The starting design is a nanobody (VHH) that has no settled position on its target, the ATP-cone domain of the transcriptional repressor NrdR from Corynebacterium jeikeium. All structures and changes in binding here are computed, not measured.

Target sequence: LLVVKRNGVTEEFSREKVIKGVRRACQGRDVSDDALKRLAHEVEQAVRVAHGSQVPANQIGLAILDPLRTLDEVAYLRFASVYKSFNCAED

Starting nanobody: QGQLVESGGGLVQPGGSLRLSCADAGDEIRRTPSAWYRQAPGKERELVARIFIAGFTAYADFVKGRFTISRDNAKSTLYLQMNSLKPEDTAMYYCARGGRGSIFAEYPYWGQGTRVTVSA

Predicted starting complex, target first:
Amino acid sequence: LLVVKRNGVTEEFSREKVIKGVRRACQGRDVSDDALKRLAHEVEQAVRVAHGSQVPANQIGLAILDPLRTLDEVAYLRFASVYKSFNCAED
Amino acid sequence: QGQLVESGGGLVQPGGSLRLSCADAGDEIRRTPSAWYRQAPGKERELVARIFIAGFTAYADFVKGRFTISRDNAKSTLYLQMNSLKPEDTAMYYCARGGRGSIFAEYPYWGQGTRVTVSA
Repeated sequence: LLVVKRNGVTEEFSREKVIKGVRRACQGRDVSDDALKRLAHEVEQAVRVAHGSQVPANQIGLAILDPLRTLDEVAYLRFASVYKSFNCAED
Repeated sequence: QGQLVESGGGLVQPGGSLRLSCADAGDEIRRTPSAWYRQAPGKERELVARIFIAGFTAYADFVKGRFTISRDNAKSTLYLQMNSLKPEDTAMYYCARGGRGSIFAEYPYWGQGTRVTVSA
């Protein structure tokens, strides 16, 4: 699964990057590492089904929103305020 | 065909259990987010439970651990196990699923519903 960045550069999809970005939004929240791993797995599978072998980077941030809101609404609001930076920071 | 057919509803006493099933002839339930909704007479339709593509689940607050959503990919069937039923659970229960490629909880495909009645 390749991530196509805004500048056209590709990189491998990373569950660790998803976990890292979501963990930052969960600072001070009671969210377990197991929950973060399951969320990252859900995001990866949703992206594979929706986009196949290549996904635009901005679609990864969007794919995080629904599962994250289900997990913790405060973390969701924090992530939603900055998710465009998550997708575009490396452009 | 994206036909969704619910079954398993019926009359049950308070504290009883029912298992609802939702068969998807188009075999898309395993590849889409899916949900159970309910609508009591005179009320708006409300979310009961949802399951995401990889199996992450969420429940409405009123469920309080009483219901469990699950999916059998080999049978292309969504389930709702309902335990400790209360009269306020009386409603028409609908299954719904997303379109292929949808990553949001948007549900364009709905079943016809199955009625659950909880009364003494």

Numbering is sequential along each chain and follows no antibody scheme. All mutations are in the binder, whose variable loops are CDR1, CDR2 and CDR3.

## Candidate 1

What does F52->G do in CDR2?

Prediction: Affinity is expected to stay just as poor. Neither the aromatic phenylalanine nor glycine, which has no side chain, gives a reliable placement, so there are no contacts to compare. The starting design is kept.

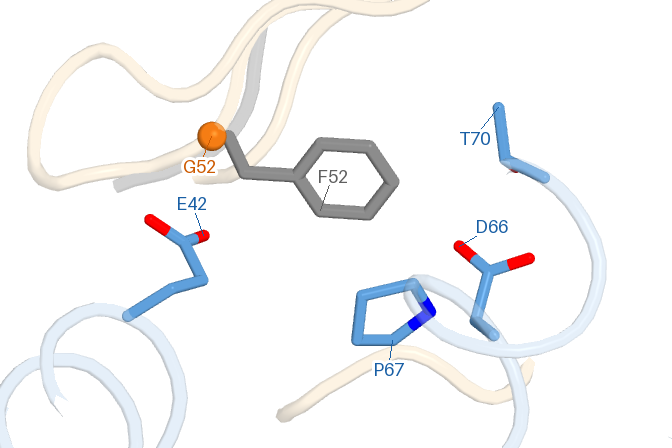
F52->G, with the old side chain in gray, the new residue in orange and target E42, D66, P67 and T70 in blue. The close-ups each come from a single predicted structure, whose polar contacts are dashed; the discussion ignores those that don't recur across predictions.

## Candidate 2

How does S34->M in CDR1 fare?

Prediction: It is predicted to stabilize the complex. The nanobody now settles against a helical surface of the target, mainly through CDR2 and CDR3. Yet M34 makes no lasting contact there. The longer, nonpolar side chain may support the loops from within the binder, though that is an inference. This becomes the best design so far.

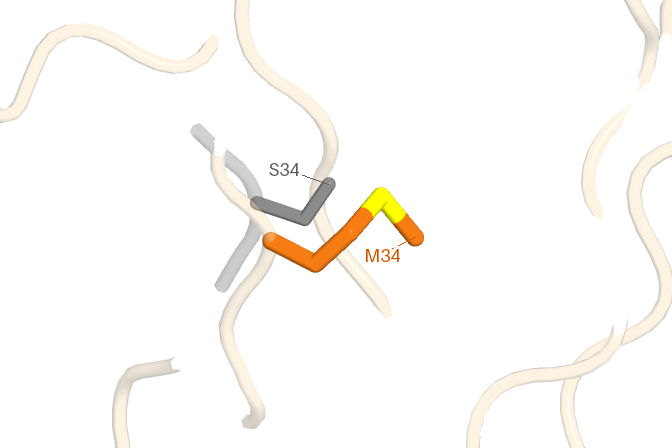
S34->M, with no target residue near enough to show.

## Candidate 3

What follows from R31->Y/A54->L/A58->Q?

Prediction: A loss of affinity is predicted, and the mutations are dropped. In the best design so far, R31 in CDR1 grazes target V49. In CDR2, A54 lies against target E42 and Q45, with a backbone hydrogen bond to E42, while A58 rests on target T70. The mutant has no dependable placement. Larger side chains may crowd the alanine sites, but no mutation is tested alone.

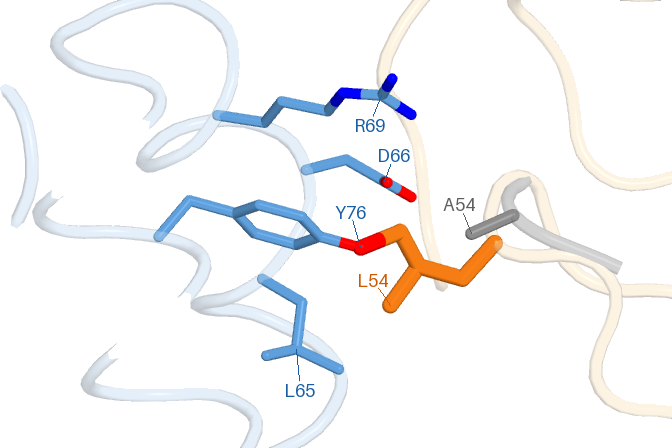
A54->L with target L65, D66, R69 and Y76, the earlier binder overlaid on the candidate's pose.

## Candidate 4

Does R31->K/R50->Y/F104->W change binding?

Prediction: This set is expected to reduce affinity and is discarded. R50 in CDR2 forms a salt bridge with target D66, which neutral tyrosine cannot replace. The other sites contribute only light contacts, R31 with target V49 and F104 in CDR3 with target L62 and D66. The lost charge pair is a plausible cause, though the mutant's position is too uncertain to tell.

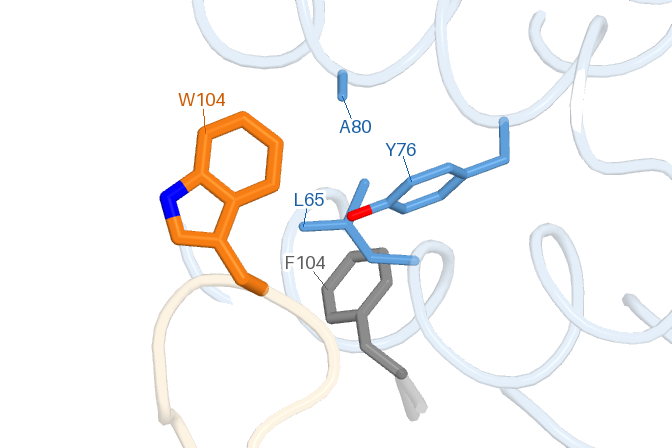
F104->W with target L65, Y76 and A80, the earlier binder overlaid on the candidate's pose.

## Candidate 5

What about R50->Y/A58->G/I103->V?

Prediction: The trio is predicted to destabilize the complex and is not kept. Tyrosine again removes the charge facing target D66, and glycine removes the methyl group beside target T70. Valine shortens I103, a CDR3 residue nestled against nonpolar target A46, L62 and A63. No clear binding arrangement remains, and the effects cannot be separated.

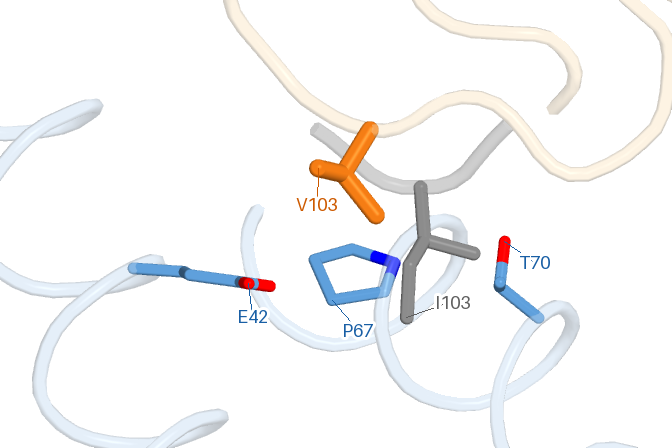
I103->V in an overlay of the binders, with target E42, P67 and T70.

## Candidate 6

How does CDR2 respond to R50->K/I53->S/F56->K?

Prediction: The result is a predicted loss, so the best design so far stands. I53 contacts target A46 and V49 and makes a backbone hydrogen bond to target E42. F56 lies across target R38, L39, E42, P67 and L71. The mutant cannot be placed reliably. Lysine preserves the charge at 50, but polar replacements at 53 and 56 probably sacrifice hydrophobic packing.

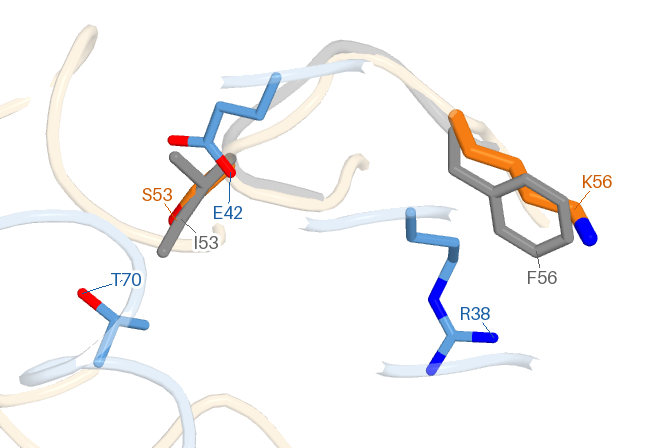
F56->K and I53->S in an overlay of the binders, with target R38, E42 and T70.

## Candidate 7

What is the effect of F52->Y/I103->V?

Prediction: Affinity is expected to fall, and the pair is set aside. F52 sits against target E42, D66, P67 and T70, and I103 against target A46, L62 and A63. Adding a hydroxyl to one and trimming a carbon from the other leaves the placement unresolved. The contacts do not reveal which change matters.

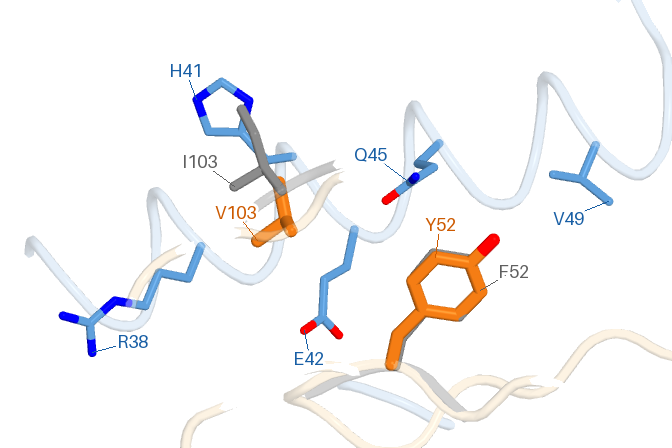
I103->V and F52->Y with the binders superimposed, alongside target R38, H41, E42, Q45 and V49.

## Candidate 8

What happens with I103->K/F104->H in CDR3?

Prediction: These mutations are predicted to destabilize the complex and are left behind. Lysine brings a charge to the position facing target A46, L62 and A63, where shedding water would presumably be costly. Histidine replaces a ring that only brushes target L62 and D66. Neither new residue has contacts that can be trusted.

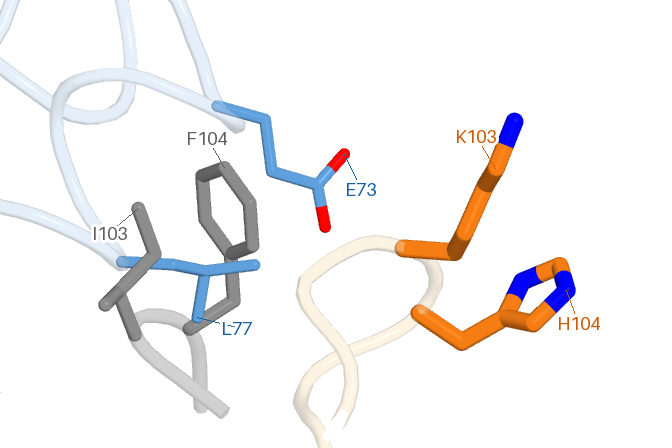
I103->K and F104->H with the binders superimposed, alongside target E73 and L77.

## Candidate 9

How does F52->M fare on its own?

Prediction: It brings a predicted loss, so F52 stays. The ring's contacts with target E42, D66, P67 and T70 give way to an ill-defined complex. Methionine is also nonpolar, which suggests that hydrophobicity alone is insufficient here and that its flexible chain fits poorly.

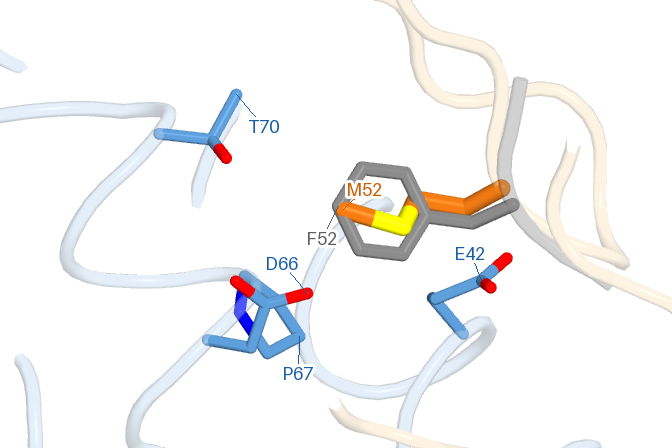
F52->M with target E42, D66, P67 and T70.

## Candidate 10

Where does M34->S/I53->V/A58->N lead?

Prediction: It is expected to reduce affinity and is not carried forward. Although M34 has no persistent target contact, restoring serine coincides with an unsettled placement, as in the starting design. Shortening I53 beside target A46 and V49, or putting a polar amide beside target T70, could also contribute.

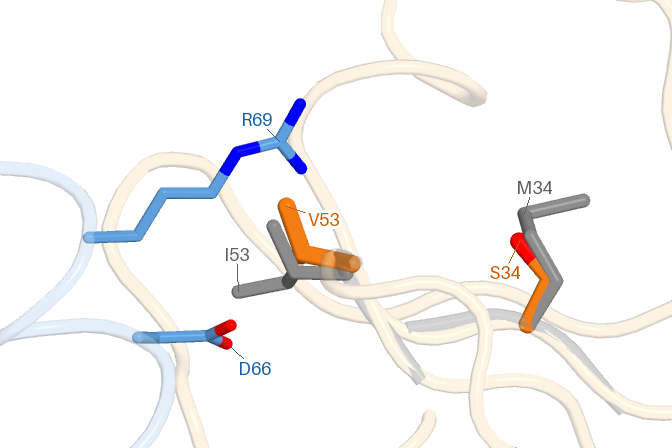
I53->V and M34->S in an overlay of the binders, with target D66 and R69.

## Candidate 11

What does R50->H/F104->V do?

Prediction: A loss of affinity is predicted, leaving the best design so far unchanged. Histidine is shorter than arginine and mostly neutral, so it is unlikely to preserve the salt bridge to target D66. Valine shrinks a side chain that skims target L62 and D66. The mutant's uncertain position leaves their separate roles open.

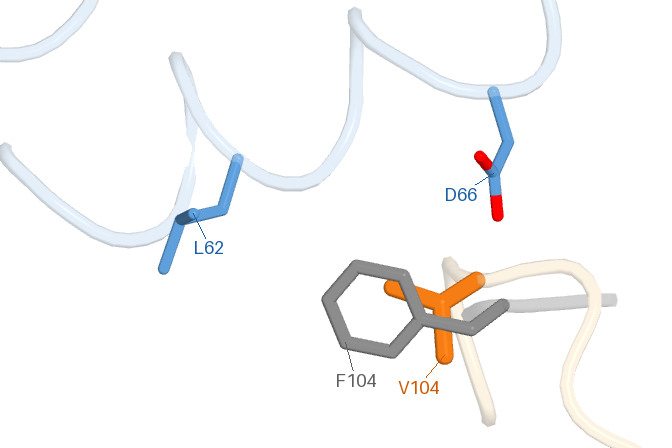
F104->V with target L62 and D66.

## Candidate 12

How does R50->N/A54->N compare?

Prediction: The pair is predicted to destabilize the complex and is dropped. Asparagine at 50 offers no charge to target D66, and at 54 it adds bulk where the backbone bonds to target E42. Either could explain why the nanobody no longer finds a definite position.

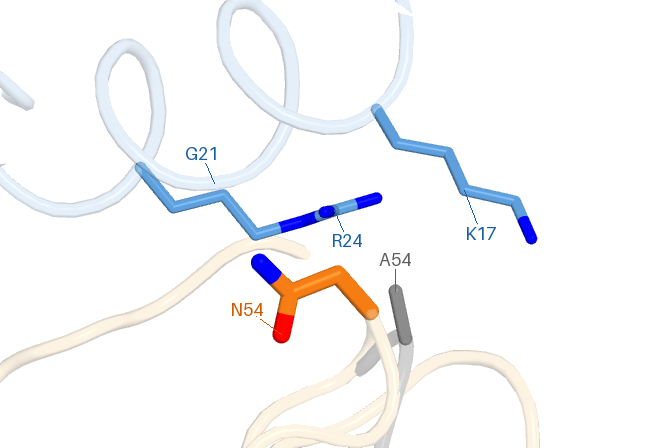
A54->N with the binders superimposed, alongside target K17, G21 and R24.

## Candidate 13

What comes of R31->Y/I103->V/A105->R?

Prediction: This is a predicted gain and becomes the best design so far. Y31 rests against target V49, which arginine only grazed, and its broad ring plausibly suits that nonpolar side chain.

CDR3 also rearranges. Residue 103 gives up target A46, L62 and A63 for a glancing contact with target D66. The backbone hydrogen bond from A105 to target D66 disappears, and R105 has no steady partner. Instead, F104 bonds to D66 through its backbone and lies against target L65 and D66. I103->V also appears in earlier predicted losses, so credit belongs to the combination.

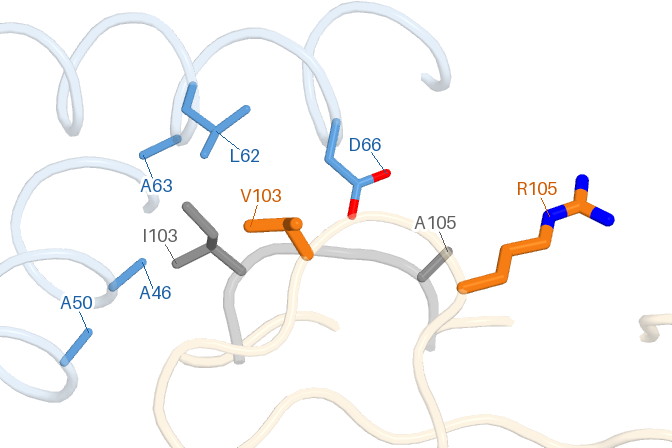
I103->V and A105->R with target A46, A50, L62, A63 and D66.

## Candidate 14

What is the effect of I29->F/F52->G?

Prediction: The pair is expected to enhance affinity and is kept. Position 29 in CDR1 has no lasting target contact before or after. G52 only brushes target E42, giving up the ring's packing there and on target D66, P67 and T70. Meanwhile, V103 settles onto target A63 and P67, and F104 loses its newly acquired contacts.

Removing the ring may make room for CDR3 near target P67, while F29 may shape CDR1. F52->G makes no predicted difference in the starting design, so the gain may depend on F29 or on the intervening mutations.

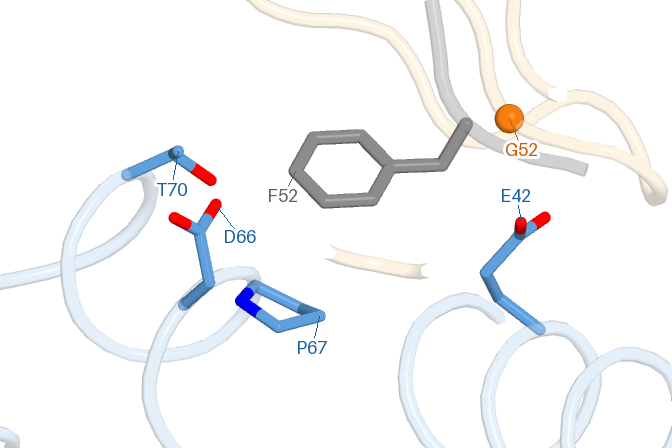
F52->G with target E42, D66, P67 and T70.

## The resulting design

Candidate 14 is the best overall, carrying I29->F/R31->Y/S34->M/F52->G/I103->V/A105->R. Its predicted gain over the start is large, and its interface is modelled with moderate confidence.

Final sequence: QGQLVESGGGLVQPGGSLRLSCADAGDEFRYTPMAWYRQAPGKERELVARIGIAGFTAYADFVKGRFTISRDNAKSTLYLQMNSLKPEDTAMYYCARGGRGSVFREYPYWGQGTRVTVSA

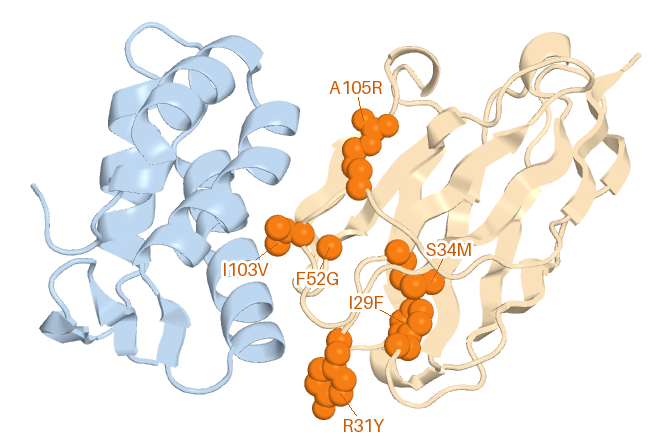
The whole final complex, with the target pale blue, the binder pale orange and side chains that differ from the start as orange spheres.

## What this target wants

The predictions favor an interface carried by CDR2. The backbone of binder residues 53 to 56 hydrogen-bonds to target E42, and the long, positive R50 pairs with target D66. Nonpolar I53 covers target A46, while aromatic F56 spans target R38, L39, E42, P67 and L71. Small alanines fit at 54, against target H41, E42 and Q45, and at 58, against target T70.

Around this core, binder Y31 and R100 meet target V49, and the compact, nonpolar V103 meets target A63 and P67. Methionine at 34 is favored despite lacking a steady target contact, and glycine at 52 is favored in combination with F29.

The predictions argue against methionine at 52. More tentatively, because these mutations come in groups, they also discourage replacing R50, enlarging A54 or A58, and placing polar or charged side chains at 53, 56 or 103.